# Fitting a β-sheet to a helical face of 4a-hydroxytetrahydrobiopterin dehydratase

A protein surface that mixes charged and nonpolar groups poses a double problem: a partner must cover the hydrocarbon without stranding the neighboring charges away from water. The target here, 4a-hydroxytetrahydrobiopterin dehydratase from Paenibacillus, presents such a surface, mostly helical, to the strands and loops of a 92-residue minibinder.

Target sequence: MVFTQEEVEAHLDKLEGWEYEEGRWIVRKFTFTSFMKGIAFVDEVGLISEAFNHHPFITIDHKVVTLRLTSWDDGGITAIDIKEAQQYNEAYDRMMQN

Starting binder: MITLEEAKEIIKEGLKEVDGESEFTIKSVRNLVSLSMNTSLTIIRVEAKSGKYYQFSFLEKDKEKKPYSVVILEKKGDNYEPIDIKEVKLPQ

Structure prediction before any mutation:
């Protein structure tokens, strides 16, 4: 079920770094210390997205990886997008810990 | 890495919790390995006796088994679309 703008924004308040874009996407940029760390992150994103059976748009611009999520067939943001984004944040935090 | 036999037992218990039925047919089994991340992922899609579809994912990272997740699927033609995801307690 597609969330309203208010519902999306409420979820994003608890979801670090993700922004609502054009009323249908949630987007976060992830910054890395090296290109290869970004590649490793994309590898983990691949595994998570396969587990969800739901895949983000992925852009790699040197040390910045941008993920964009939407429930394409529903035309907006659903609970799947929010839960998946949480997993990507957890993966990023684990990778950047030291 | 989880064996198919181990996975089936976990699915039986997990399906009882999320669907109410414990009987199922396996529709697909996928094994994914990332050597660079020291991660393995086994994905098993099932059709419960209720007629509902589920995808169970079994993750092992750095030889540590993580809680598995189950995605509730809706079949639309040849595609399966996720409609919800739930975390179910893992037998340890």
């Amino acid at each position: 079920m597609v969330f309203t703008q208010e519902e999306v924004e409420a979820h994003l308040d608890k979801l670090e770094g993700w922004e609502y874009e054009e009323g249908r996407w949630i987007v976060r940029k992830f910054t890395f210390t090296s290109f290869m760390k970004g590649i490793a992150f994309v590898d983990e994103v691949g595994l998570i997205s396969e587990a969800f059976n739901h895949h983000p748009f992925i852009t790699i611009d040197h040390k910045v990886v941008t993920l964009r999520l939407t429930s394409w067939d529903d035309g907006g943001i659903t609970a799947i997008d929010i839960k998946e984004a949480q997993q990507y944040n957890e993966a990023y935090d684990r990778m950047m810990q030291n | 890495m989880i064996t198919l036999e181990e996975a089936k037992e976990i699915i039986k218990e997990g399906l009882k919790e999320v669907d109410g039925e414990s009987e199922f047919t396996i529709k697909s089994v996928r094994n994914l390995v990332s050597l660079s991340m020291n991660t393995s992922l086994t994905i098993i899609r099932v059709e419960a006796k209720s007629g509902k579809y589920y995808q169970f994912s079994f993750l092992e990272k750095d030889k540590e088994k993580k809680p598995y997740s189950v995605v509730i699927l809706e079949k639309k033609g040849d595609n399966y679309e996720p409609i919800d995801i739930k975390e179910v307690k893992l037998p340890q």

All structures and outcomes described here are predictions from models, and none has been checked by experiment. Each variant applies several binder edits to the working design, the best one so far, and is compared with it.

## The nonpolar surface around target Leu47 and Phe52

The first variant combines L41W, P82M and I85L. Binder Leu41 rests on target Leu47, Pro82 on target His54 and Ile80, and Ile85 on target Phe52, Ile80 and Lys83. Predicted affinity decreases. No reliable bound arrangement emerges, so crowding by the larger side chains is only a possibility.

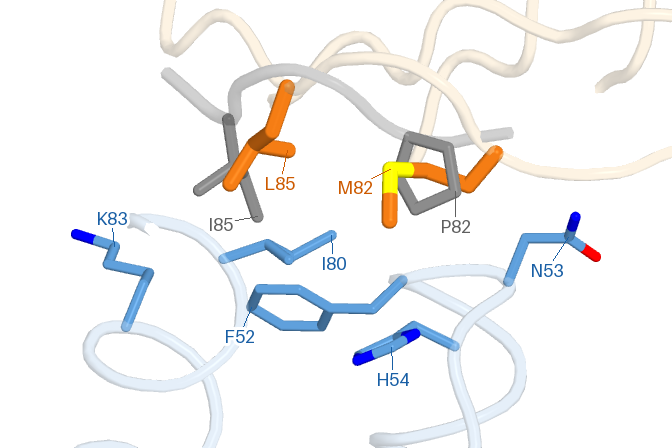
P82M and I85L near target Phe52, His54, Ile80 and Lys83, with old side chains gray, new ones orange and target residues blue. Only one of the repeated predictions is pictured each time, with dashes for its possible hydrogen bonds; the description keeps to bonds found in a majority of the models.

L41I and I85V revisit two of those packing positions, while R45T replaces an arginine that grazes target Asn53. The prediction is essentially unchanged, and the starting design stays. Ile41 reaches target Leu47 and Ala51, Val85 keeps its predecessor's partners, and Thr45 makes no lasting contact. Both packing sites seem to tolerate modest aliphatic changes.

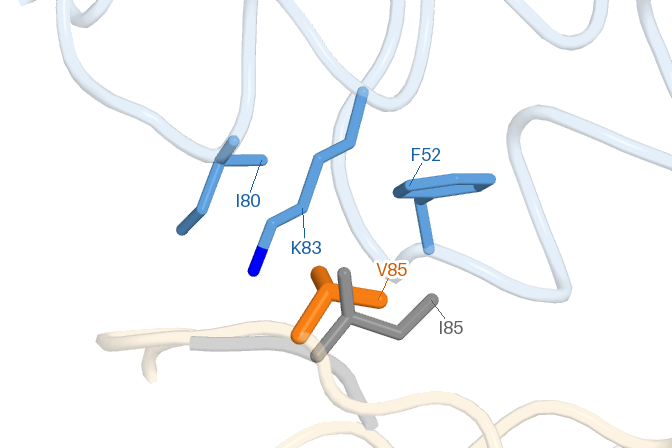
I85V beside target Phe52, Ile80 and Lys83.

Next come M37L, I43Y and P82F. Binder Met37 lies against target Asp43 and Glu44, Ile43 against target Glu50, and Pro82 against target His54 and Ile80. The calculation strongly disfavors the set. It yields no dependable complex; the two added rings may be too bulky, though neither is tested alone.

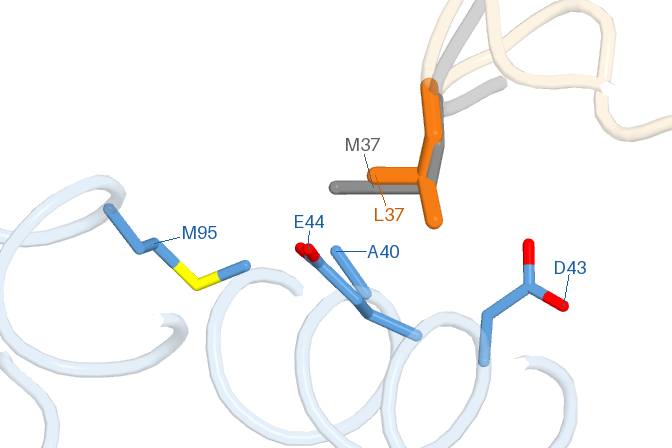
M37L near target Ala40, Asp43, Glu44 and Met95.

T39I changes a threonine lying on target Leu47, and I85L changes the branching beside target Phe52, Ile80 and Lys83. Predicted affinity holds about level, and neither edit is adopted. Ile39 still covers target Leu47. Leu85 packs only against target Phe52 but keeps the backbone hydrogen bond to target Lys83, which may help explain the tolerance.

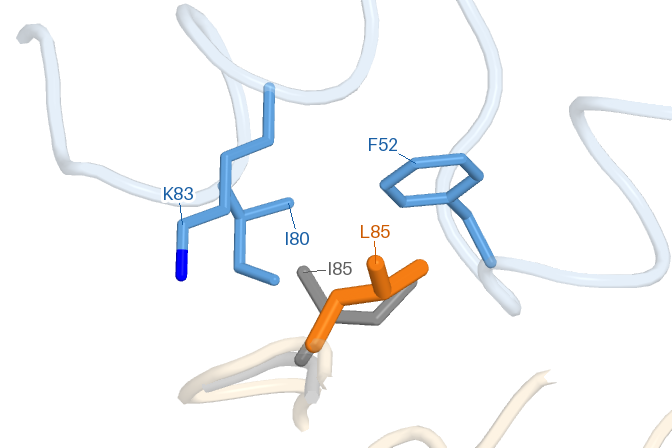
I85L beside target Phe52, Ile80 and Lys83.

## The acidic helix and its flanks

In S34N, L59H and S69F, only the first edit replaces a steady contact, the hydrogen bond from Ser34 to target Asp43. This variant is favored by the calculation and becomes the working design. Asn34 hydrogen-bonds to target Glu44 and the backbone of target Ala40, while Phe69 meets target Phe52 and His59 has no steady partner. Binder Thr39 also gains a hydrogen bond to target Glu44, as Ser36 loses its bond to target Asp43. The amide's ability to donate to several acceptors and the new aromatic packing could both contribute.

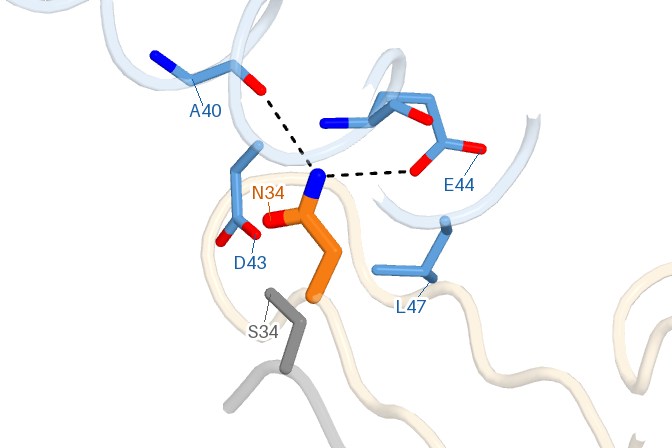
S34N among target Ala40, Asp43, Glu44 and Leu47.

S36A, K61I and I85V follow. Ser36 sits on target Ala40, Lys61 near the like charge of target Arg94, and Ile85 on target Phe52, Ile80 and Lys83. Predicted affinity increases, and all three edits are carried forward. Ile61 now lies against target Arg94, Ala36 only brushes its partner, and Val85 preserves the packing. Relief of charge repulsion is a plausible cause, especially as I85V earlier belonged to a neutral variant.

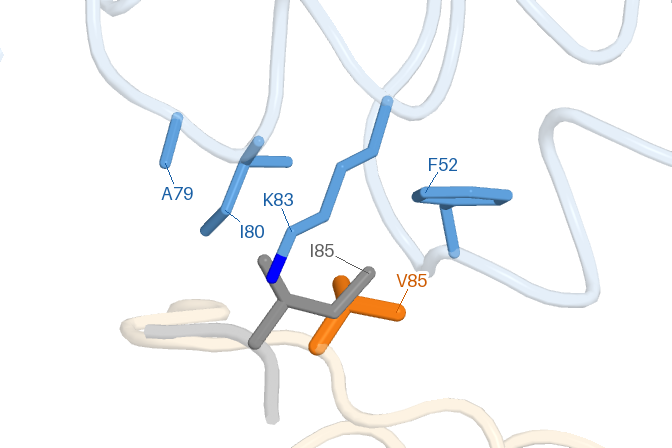
I85V with target Phe52, Ala79, Ile80 and Lys83.

M37R, T39K and V85L alter the methionine on target Glu44 and Met95, the threonine bonded to that glutamate, and the valine beside target Phe52. The calculation disfavors them. Lys39 forms a salt bridge with target Glu44 and Leu85 touches target Phe52 and Gln87, but Arg37 finds no partner. Binder Asn34 also trades its hydrogen bonds for one to target Asp43. A new ion pair apparently need not repay the disruption around it.

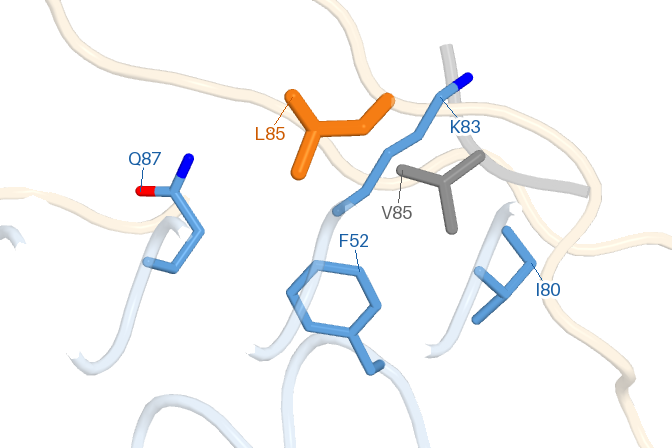
V85L with target Phe52, Ile80, Lys83 and Gln87.

Another variant carries L41K, Q55M and L73M. Leu41 covers target Leu47 and Ala51, Gln55 bonds to the target backbone at Glu50 and Ala51, and Leu73 skims target Asn53. Predicted affinity decreases sharply. The binder cannot be placed with confidence; burying a lysine on nonpolar surface and removing a hydrogen-bonding amide are both plausible costs.

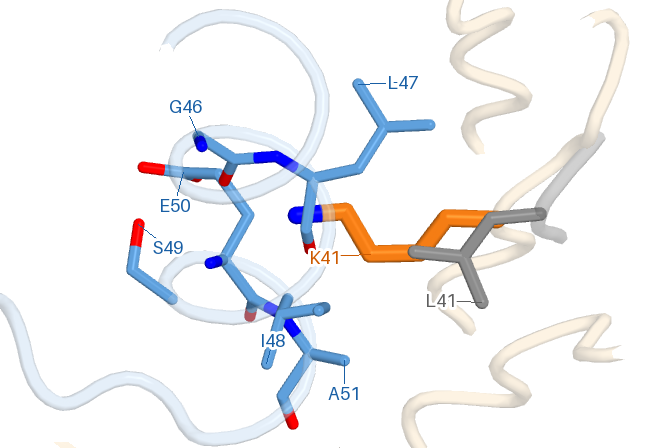
L41K near target Leu47, Glu50 and Ala51, with the variant superimposed on the earlier design's pose.

V33K and F69R replace residues in light contact, the first with target Asp43 and Leu47, the second with target Phe52. P82L replaces the proline against target Asn53, His54 and Ile80. Together they lower predicted affinity. Lys33 forms no salt bridge, Arg69 lies on target Phe52, and Leu82 loses target Asn53. Charge beside an aromatic patch may cost more in lost hydration than it returns.

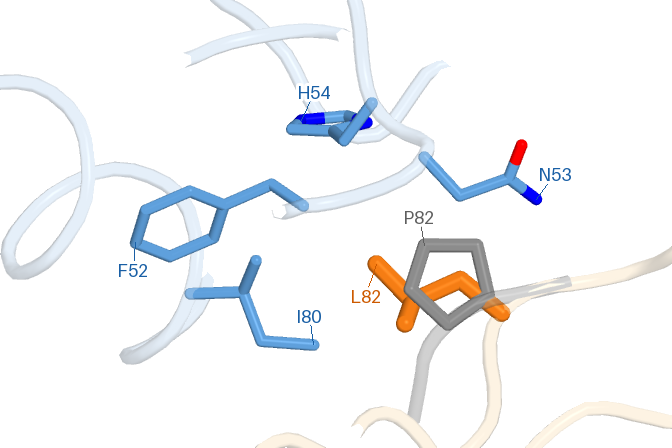
P82L beside target Phe52, Asn53, His54 and Ile80.

L32I and N34D act on the binder's first strand, where Leu32 spans target Leu47 and Glu50, and Asn34 bonds to target Ala40 and Glu44. The pair is disfavored by the calculation. Ile32 retains only the glutamate, and Asp34 loses those hydrogen bonds and sits near target Asp43. Aspartate has nearly the shape of asparagine, but it lacks the amide donor and is probably repelled by this acidic helix.

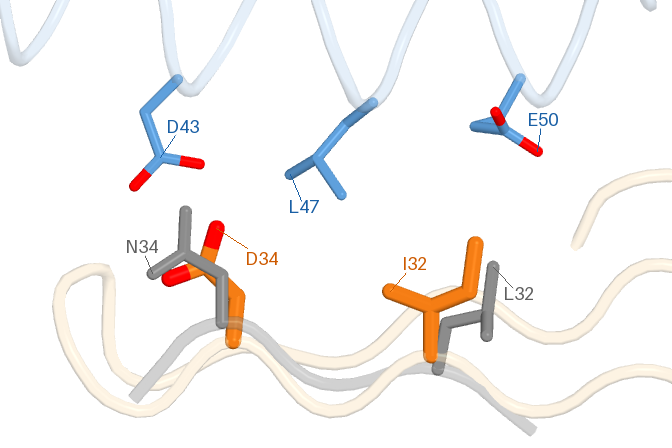
N34D and L32I near target Asp43, Leu47 and Glu50, with the old binder superimposed on the new pose.

N34S replaces the same asparagine, together with H59S at a faint contact with target Ala51 and V71I on target Phe52. Predicted affinity decreases. Ser34 bonds to target Asp43, Ser59 has no stable contact, and Ile71 stays on target Phe52 while binder Val85 loses it. The shorter serine seems unable to reproduce the amide's bonding, although the other edits may share the cost.

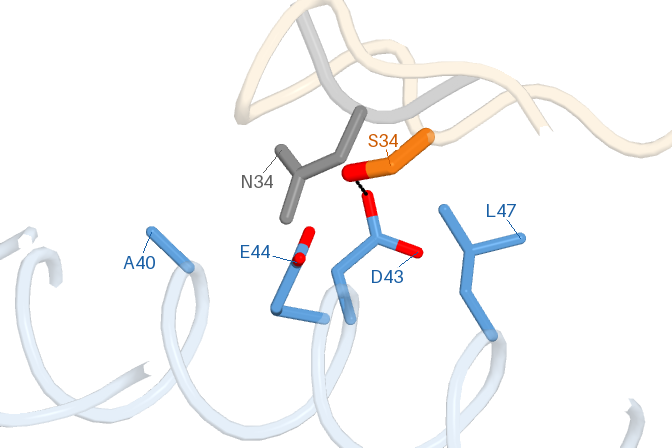
N34S among target Ala40, Asp43, Glu44 and Leu47.

## The edge around target Asn53

R45E and L73F change two binder residues that only graze target Asn53. The calculation finds this variant much less favorable. Phe73 gains packing on target Phe52 and Asn53, Glu45 has no steady partner, and binder Leu32 and Ile43 both lose target Glu50. The ring may gain its local contacts by shifting the sheet, but the charge reversal could also matter.

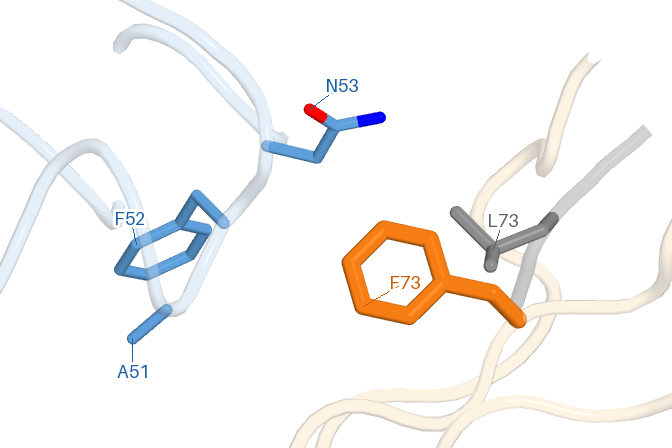
L73F beside target Ala51, Phe52 and Asn53.

E81K reverses a negative charge near target Asp73, and P82A trims the proline on target Asn53, His54 and Ile80. Predicted affinity increases, making this the working design. Lys81 forms a salt bridge with target Asp74, and Ala82 keeps only target Ile80. Farther off, binder His59 bonds to target Glu44 and Phe69 reaches target Ile48, while Ile43 and Gln55 lose contacts. Exchanging repulsion for attraction probably helps, and alanine may let the sheet settle differently.

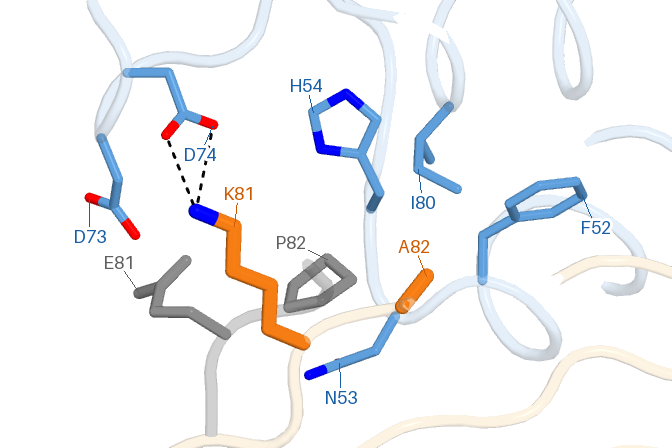
P82A and E81K near target Asn53, His54, Asp73, Asp74 and Ile80.

R30H replaces the arginine paired with target Glu50. It comes with A36F, at a light contact with target Ala40, and Q55L, at a light contact with target Glu50 and Ala51. A large decrease in predicted affinity follows. Phe36 rests on target Ala40, but His30 and Leu55 do not engage the target. The extra packing seems a poor exchange for the salt bridge and the amide.

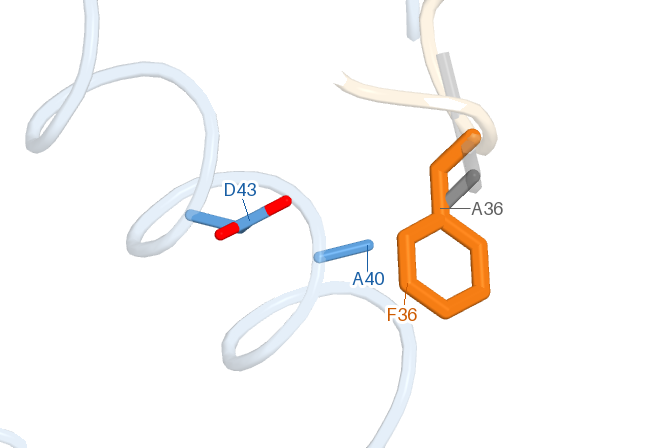
A36F beside target Ala40 and Asp43.

L73F, K81Y and A82L alter, respectively, the packing on target Asn53, the salt bridge to target Asp74 and the contact with target Ile80. The variant is strongly disfavored by the calculation. Without a trustworthy bound structure, lost charge pairing and excess bulk remain conjectures.

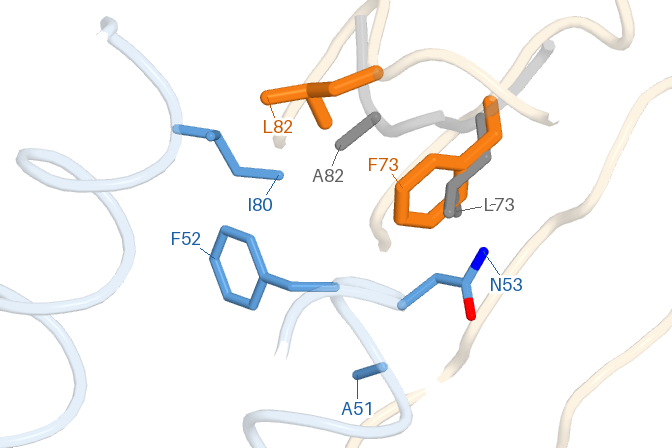
L73F and A82L near target Ala51, Phe52, Asn53 and Ile80.

## Across the helical face, from target Ala40 to Gln87

A36I, L41W and V85E span the interface. Ala36 brushes target Ala40, Leu41 covers target Leu47, Glu50 and Ala51, and Val85 meets target Phe52 and Lys83. Predicted affinity falls. Ile36 packs against its neighbor, and Trp41 bonds to target Glu44 and covers target Leu47, Ile48 and Ala51, but binder His59 and Phe69 lose contacts in that same area. Glu85 makes no salt bridge with target Lys83. Tryptophan may merely displace useful neighbors while glutamate gives up nonpolar packing.

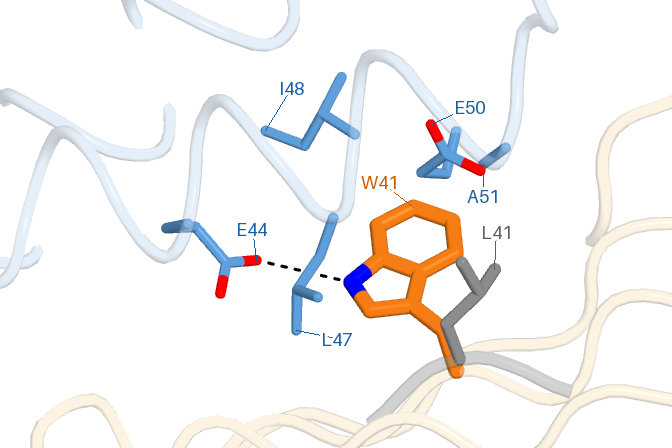
L41W among target Glu44, Leu47, Ile48, Glu50 and Ala51.

M37L, F69R and V71I change the methionine on target Glu44 and Met95, the ring on target Ile48, Ala51, Phe52 and Gln87, and the valine on target Ala51 and Phe52. The calculation disfavors the combination. Leu37 keeps its partners and Arg69 hydrogen-bonds to target Gln87, but Arg69 loses target Ile48, and both it and Ile71 lose target Ala51. The polar gain probably fails to replace the nonpolar cover.

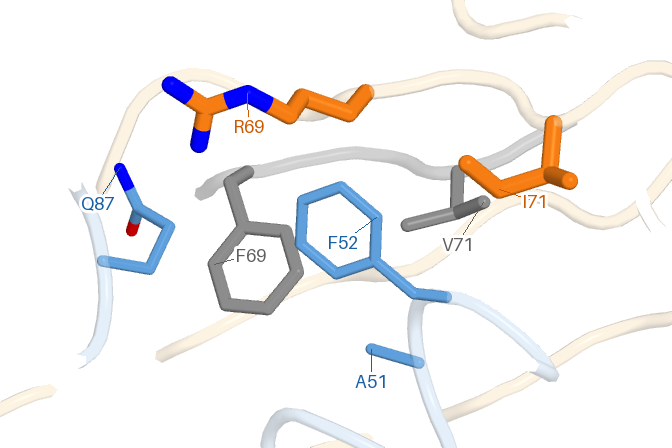
F69R and V71I near target Ala51, Phe52 and Gln87, with the old binder superimposed on the new pose.

N34Y, Y80Q and A82V replace the asparagine bonded to target Glu44, the tyrosine whose backbone bonds to target Asn53, and the alanine on target Ile80. Predicted affinity decreases greatly. No reliable complex is obtained, so contacts cannot explain the result.

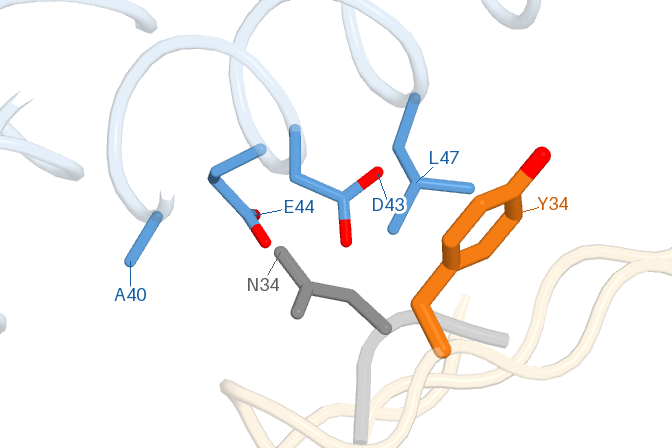
N34Y near target Ala40, Asp43, Glu44 and Leu47.

## The interface as a whole

The best design is the one completed by E81K and P82A, which also carries S34N, S36A, L59H, K61I, S69F and I85V. The calculation strongly favors it over the start and models its interface with confidence.

Final binder: MITLEEAKEIIKEGLKEVDGESEFTIKSVRNLVNLAMNTSLTIIRVEAKSGKYYQFSFHEIDKEKKPYFVVILEKKGDNYKAIDVKEVKLPQ

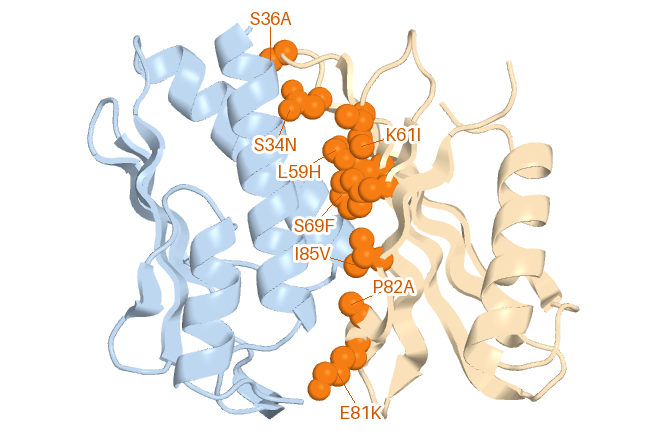
The whole final complex, with the target pale blue, the binder pale orange and side chains that differ from the start as orange spheres.

Because the edits come in groups, preferences at single positions are inferences. At the center, the predictions favor nonpolar side chains of fitting size: binder Leu32 and Leu41 over target Leu47, and binder Phe69, Val71 and Val85 around target Phe52. Binder Met37 extends this cover to target Met95, and a small residue at binder position 82 suits target Ile80.

Around that center, they favor hydrogen-bond donors and complementary charges. Binder Asn34, Thr39 and His59 converge on target Glu44, Ser57 bonds to the backbone of target Ala51, and the Tyr80 backbone meets target Asn53. Binder Arg30 and Lys81 pair with target Glu50 and Asp74, while an uncharged Ile61 suits target Arg94.

The predictions disfavor variants that put charge at binder positions 41, 69 or 85, tryptophan at 41, or larger side chains at 82, as well as those replacing binder Asn34, Met37, Gln55 or Leu73. Added bulk on this face is worth considering only where it leaves the surrounding hydrogen bonds and charge pairs in place.